Mutations of a minibinder against an HTH cro/C1-type domain protein

The binder covered a largely helical surface of its target, an HTH cro/C1-type domain-containing protein from the Terrabacteria group, where a hydrophobic patch lay between acidic and basic side chains. All structures and binding outcomes were computational estimates, and none was measured.

Target sequence: MTNILQNEYRPDYVSAPGETLLETLNAMGMSQAELAKRMERPIKTINEIIQGKATITAETALQLERVLRIPASFWLKREQRYRESLAR

Starting binder, 67 residues: MKEETVRVSVKLAREFYLQNREELAKPENLEEQIDKAMSYFSVLIGEDPEIYRRVREEATKVIRELQ

Backbone model:
């Protein structure tokens, strides 16, 4: 059996959605506390998303879009792709 | 600060491309895909033309290497 490395190629690594969120905030110069205030959510909720302890729901994705002007679909697809990468 | 913005913007453009890869046309439409990504992340990129140019150039390179 020669099913070796040729079909185990991972060039499109998918980072966690919370990591992406944190990096975006840092690049914008926005604190997690400020994000939580603008989203009208508790800072604990934001912390949990960033730490990967909570998923990005549709409601959260829409709030992120309103505040960051990044489409909710980006966040939801990001969550989906990340979960898919974990299942593999 | 400018380096961080460029790095994160390029990473976001890469993730945007990967998320939509099943729907993306062949490489000949790459410039339109880059333009859409730049628009989606315009608040992060801001109004600095140097940042815009660098993000566009680097994102194009990274995405072309993924094809």
């Amino acid at each position: 059996m020669t099913n070796i490395l040729q079909n185990e190629y991972r060039p499109d690594y998918v980072s966690a959605p919370g990591e992406t969120l944190l990096e975006t905030l840092n690049a914008m110069g926005m604190s997690q506390a400020e994000l939580a205030k603008r989203m009208e959510r508790p800072i604990k909720t934001i912390n949990e998303i960033i730490q990967g302890k909570a998923t990005i729901t549709a409601e959260t994705a829409l709030q992120l879009e309103r505040v960051l002007r990044i489409p909710a679909s980006f966040w939801l697809k990001r969550e989906q792709r990340y979960r898919e990468s974990l299942a593999r | 600060m400018k380096e961080e913005t460029v790095r994160v913007s390029v990473k976001l453009a890469r993730e945007f491309y990967l998320q939509n890869r099943e729907e993306l046309a062949k490489p000949e439409n790459l410039e339109e895909q880059i333009d859409k990504a730049m628009s989606y992340f315009s608040v992060l990129i801001g109004e600095d033309p140097e940042i815009y140019r660098r993000v566009r150039e680097e994102a194009t390179k990274v995405i072309r290497e993924l094809q």

On the binder's first helix, Arg7 and Lys11 formed salt bridges with target Glu23, while Leu12, Glu15 and Gln19 gathered around target Phe74. Binder Tyr40, in the third helix, and the following loop covered target Ala27, Met28 and Arg69 to Pro71.

1. E15Y/L66D left predicted binding about the same, and the starting design remained the running best. Binder Tyr15 still lay against target Phe74 and Arg78, but lacked the glutamate's hydrogen bond to Ser15 and salt bridge to Arg78, suggesting that these were dispensable. Binder position 66 made no lasting contact.

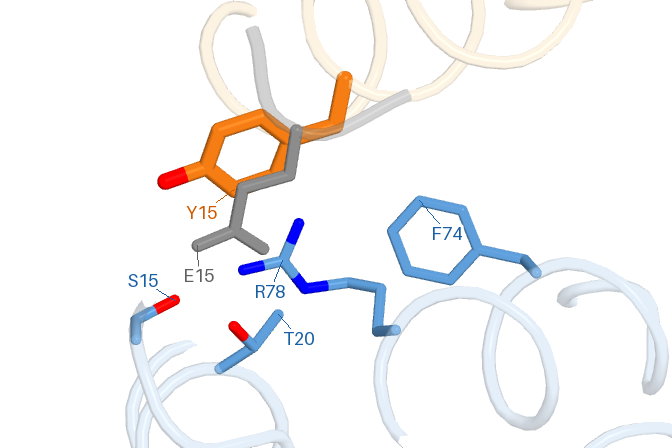
E15Y beside target Ser15, Phe74 and Arg78, with the old side chain gray, the new one orange and target residues blue. Here and below, any dashes link polar atoms that lie close in one sampled model; the text goes by what most predictions agree on, which may be fewer bonds.

2. E15R/F41H gave a large predicted loss. The mutant could not be placed reliably on the target. Binder Glu15 had paired with target Arg78, and binder Phe41 had covered target Ile70 and Phe74, so charge repulsion, poorer hydrophobic packing or both may have been responsible.

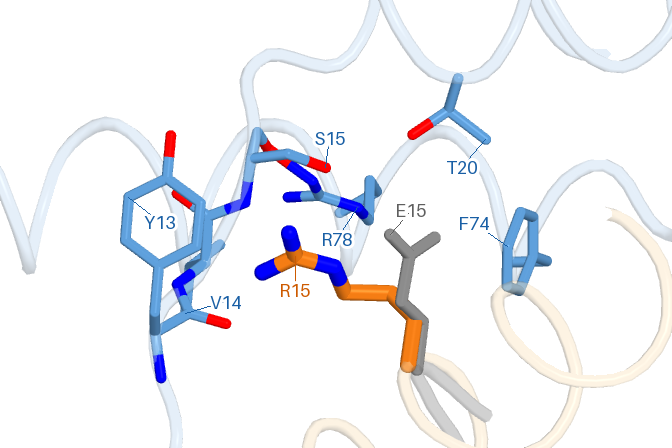
E15R, laid onto the earlier design's pose, near target Ser15, Phe74 and Arg78.

3. With L12Y/E15D/Y40D/F41V, the modelled interface deteriorated sharply. No dependable binding arrangement emerged. The original side chains had together covered target Ile70, Pro71 and Phe74; changing their size and polarity probably spoiled that fit, although no single mutation could be blamed.

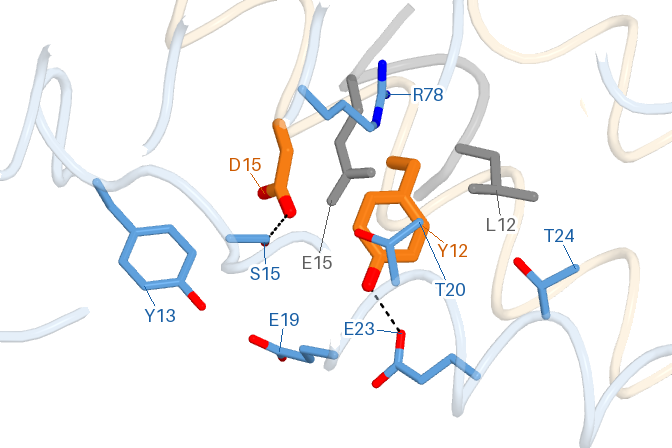
L12Y and E15D near target Ser15, Thr20, Glu23 and Arg78.

4. Y40K was predicted to improve binding and became the running best. Binder Lys40 rested on target Pro71 as the tyrosine had, while binder Gln19 lost contact with target Arg78. Lysine's methylene chain can cover a proline ring, but the contacts did not explain the gain.

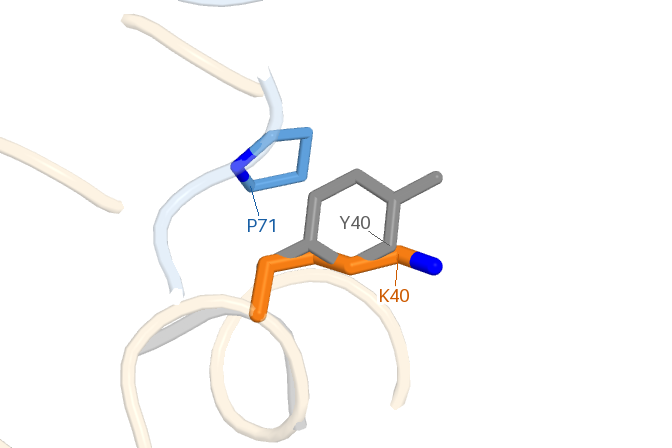
Y40K beside target Pro71.

5. V43A brought a predicted gain and was carried forward. In the binder's loop, valine had touched target Met28 and Arg69, whereas alanine touched only Arg69. Elsewhere, binder Leu18 reached target Arg81, so the smaller side chain may have let the binder settle differently.

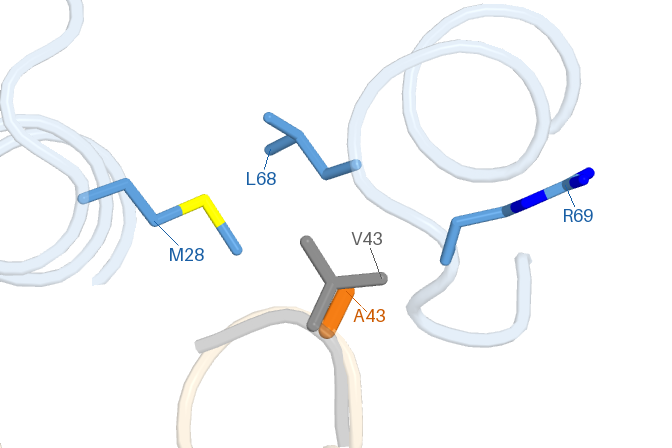
V43A near target Met28, Leu68 and Arg69.

6. L18K was far inferior by the score. Leu18, on the binder's first helix, had lain against target Arg81, and the mutant's position was uncertain. A lysine there would bring like charges together, a plausible cause of the loss.

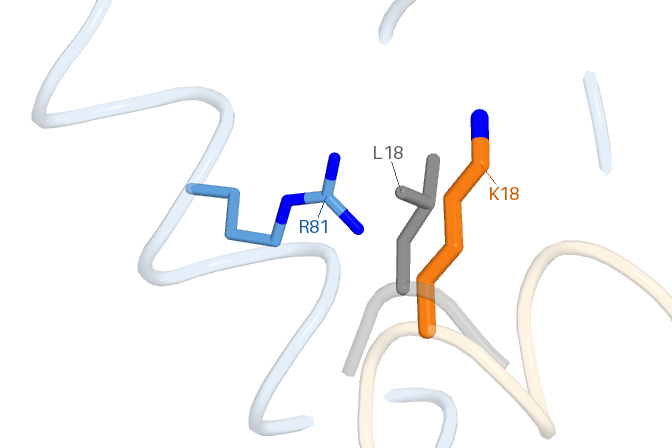
L18K beside target Arg81.

7. E3D/L44V improved the modelled interface, and both mutations were kept. Shortening binder loop residue 44 preserved its contact with target Met28 but removed that with Ala27, while binder position 3 had no stable contact before or after. Valine may have fitted the patch better, although neither mutation was tested alone.

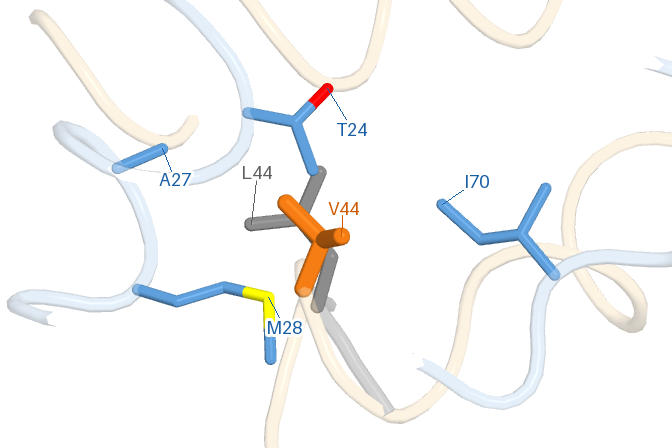
L44V among target Thr24, Ala27, Met28 and Ile70.

8. V8L was predicted to impair binding. On the binder's first helix, Val8 had met target Glu23 and Ala27, but leucine met only Glu23. Although binder Ala43 gained contact with target Met28, the longer side chain seemed less suited to this close approach of helices.

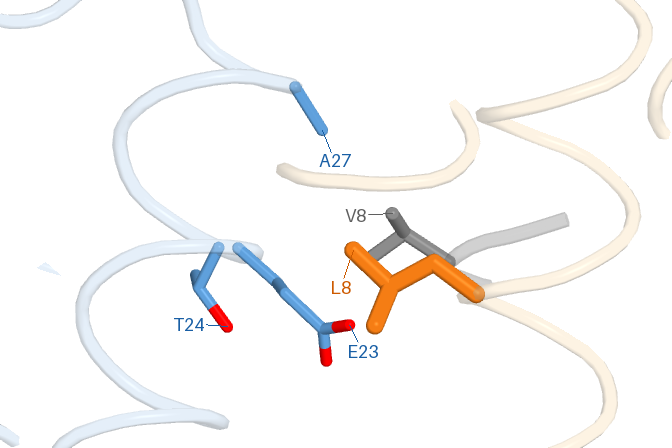
V8L near target Glu23, Thr24 and Ala27.

9. E15R alone produced a large predicted loss. In the running best, binder Glu15 formed salt bridges with target Arg78 and Arg81; with arginine, no trustworthy complex was obtained. Since a mutant carrying tyrosine had been tolerated, repulsion was a likelier cause than the missing bridges.

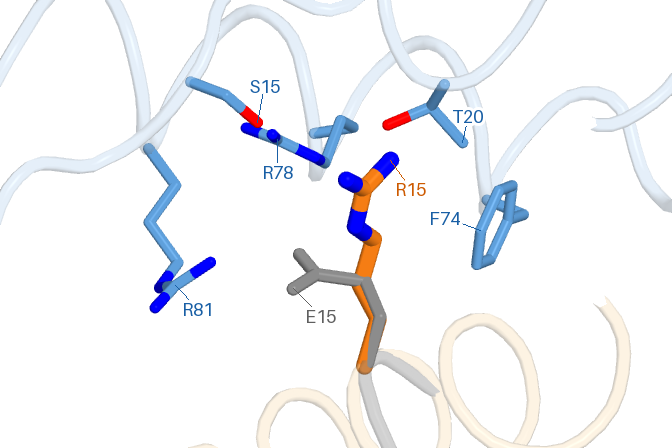
E15R, superimposed on the earlier design's pose, near target Phe74, Arg78 and Arg81.

10. E4L/K40E was level with the running best by the score and was not retained. Binder Leu4, on the first helix, added contacts with target Asn26 and Ala27, and binder Glu40 stayed on target Pro71. Position 40 apparently needed no positive charge, unless the two mutations offset each other.

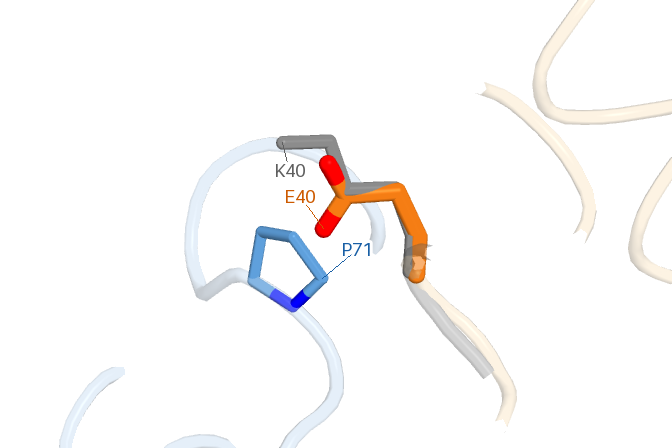
K40E beside target Pro71.

11. L24M/I34V/K36L/S42P yielded a predicted gain and became the running best. Only Pro42 among these binder residues engaged the target, meeting Arg69 where serine had made no steady contact. Binder Thr5 also gained a hydrogen bond to the backbone of target Ala27. Proline may have stiffened the loop, but its contribution was not isolated.

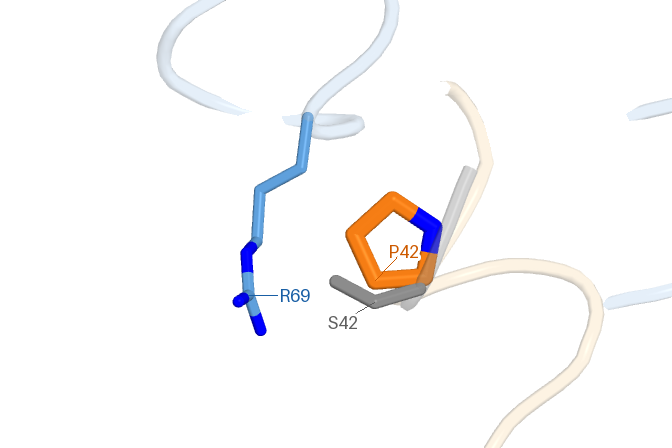
S42P beside target Arg69.

12. L12V caused the modelled interface to deteriorate greatly. Valine, like leucine, touched target Phe74 from the binder's first helix, and binder Val44 gained target Ile70, so the contacts left the loss unexplained. The shorter, β-branched residue may have filled the space less well or weakened the helix.

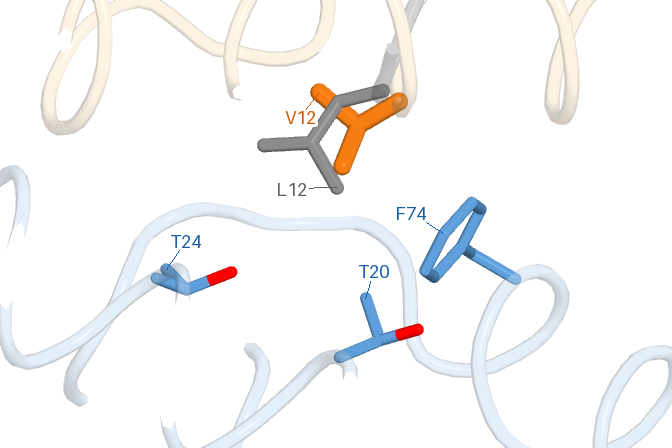
L12V near target Thr20, Thr24 and Phe74.

13. V8Y/Q19T was predicted to impair binding severely. The mutant found no well-defined placement. Tyrosine may have crowded target Glu23 and Ala27, while threonine was probably too short to replace binder Gln19, which had lain along target Lys77 and hydrogen-bonded to the Phe74 backbone.

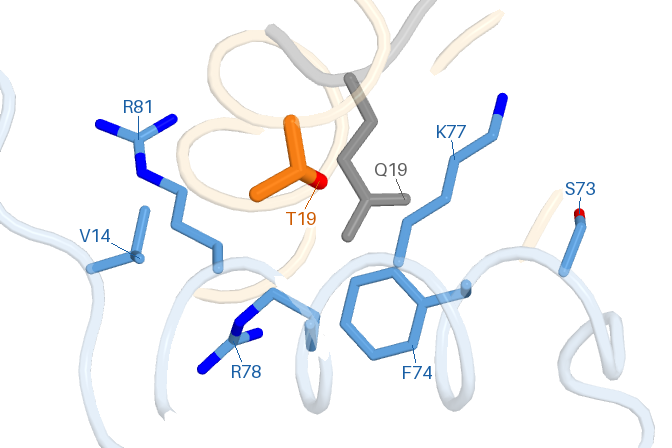
Q19T near target Phe74, Lys77 and Arg78.

14. F16L made little difference to predicted binding and was not adopted. Leucine preserved this first-helix position's contact with target Phe74, suggesting that a ring was not required. In the binder's loop, Phe41 lost its contacts with target Ile70 and Phe74, while binder Val44 reached Ile70.

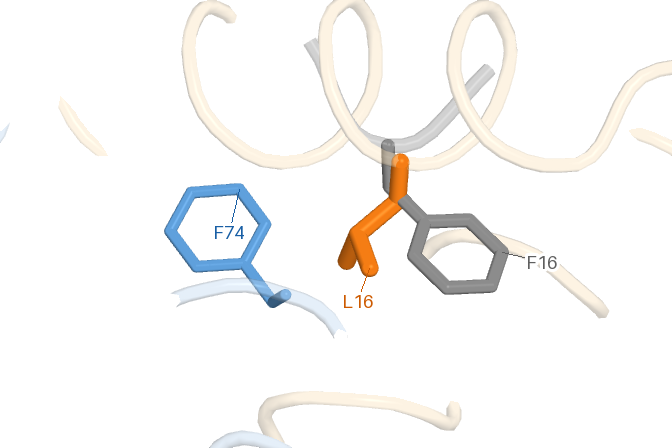
F16L beside target Phe74.

15. V8K/F16M proved far inferior by the score. Its docking was too uncertain to interpret. Because binder position 16 had accepted leucine against target Phe74, suspicion fell more on the long, charged lysine replacing binder Val8 beside target Glu23 and Ala27.

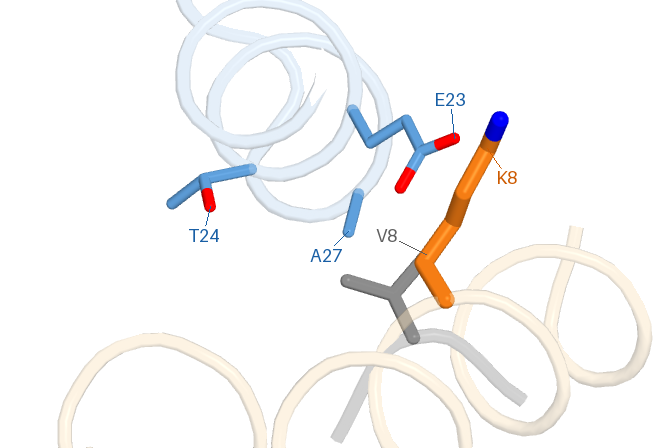
V8K near target Glu23, Thr24 and Ala27.

16. K40D resulted in a large predicted loss. Aspartate still touched target Pro71, while binder Glu15 switched its salt bridge from target Arg81 to Arg78. Glutamate had been tolerated alongside E4L, so aspartate's short chain or low helix propensity seemed a better explanation than charge.

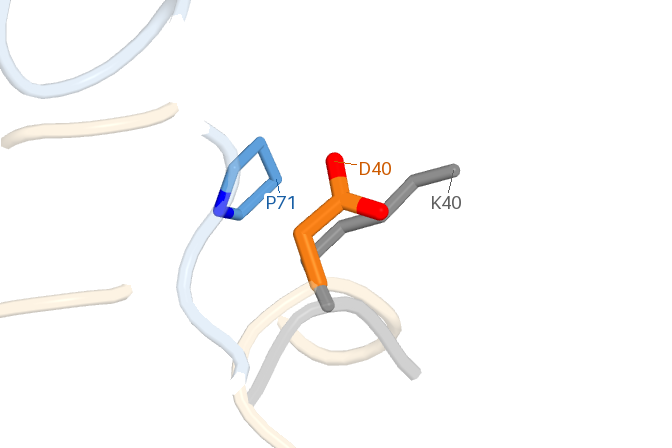
K40D beside target Pro71.

17. A13I/F16Y was superior by the score, and both first-helix mutations were carried forward. Binder Tyr16 lay against target Phe74 as phenylalanine had, and binder position 13 remained without a stable target contact. The contacts offered no explanation; either the added hydroxyl or altered packing within the binder may have helped.

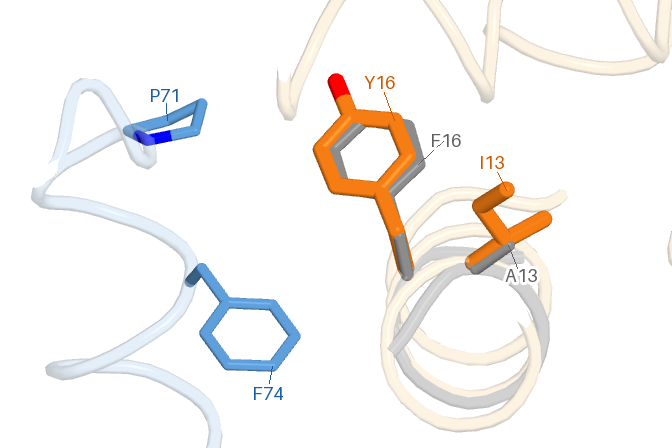
F16Y and A13I with target Pro71 and Phe74.

18. For R7S/F41D/A43E/V44L, the modelled interface deteriorated drastically. No credible complex was predicted. The mutations removed the arginine that had paired with target Glu23 and the ring that had covered target Ile70 and Phe74. Carboxylates in the loop facing this hydrophobic patch were probably costly, though the effects could not be separated.

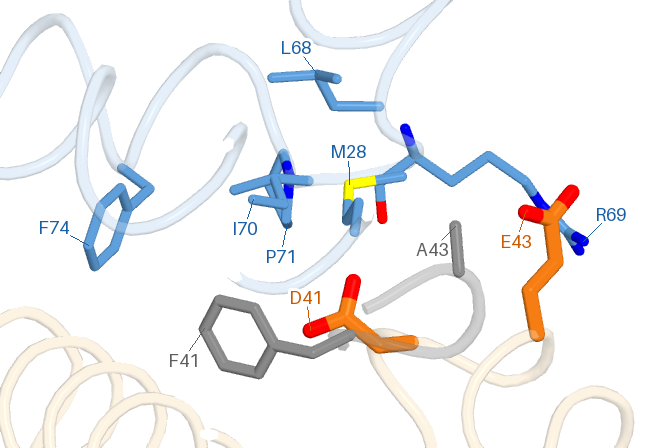
F41D and A43E, laid onto the earlier design's pose, near target Met28, Arg69, Ile70 and Phe74.

The overall best design, mutant 17, carried E3D/A13I/F16Y/L24M/I34V/K36L/Y40K/S42P/V43A/L44V. Its interface was confidently modelled, with a large predicted gain over the start.

Final sequence: MKDETVRVSVKLIREYYLQNREEMAKPENLEEQVDLAMSKFPAVIGEDPEIYRRVREEATKVIRELQ

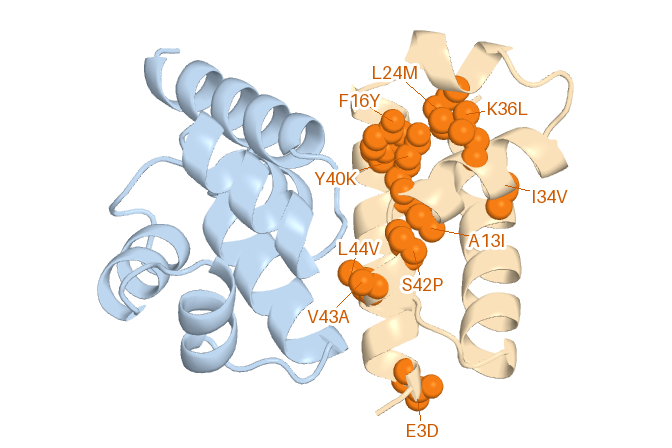
The final complex, with the target pale blue, the binder pale orange and side chains differing from the start as orange spheres.

The predictions favored a binder that enclosed target Phe74 with Leu12, Glu15, Tyr16, Gln19 and Phe41, although positions 19 and 41 were never varied alone. Along the binder's first helix, they favored compact Val8 against target Ala27, with binder Arg7 and Lys11 retained opposite target Glu23. Binder position 40 did best with a long, flexible side chain over target Pro71, and the preferred loop presented small nonpolar residues, Pro42, Ala43 and Val44, to target Arg69, Met28 and Ile70. The predictions disfavored larger residues at binder position 8, valine at 12, aspartate at 40, and positive charges at 15 or 18, which faced the target's basic edge at Arg78 and Arg81.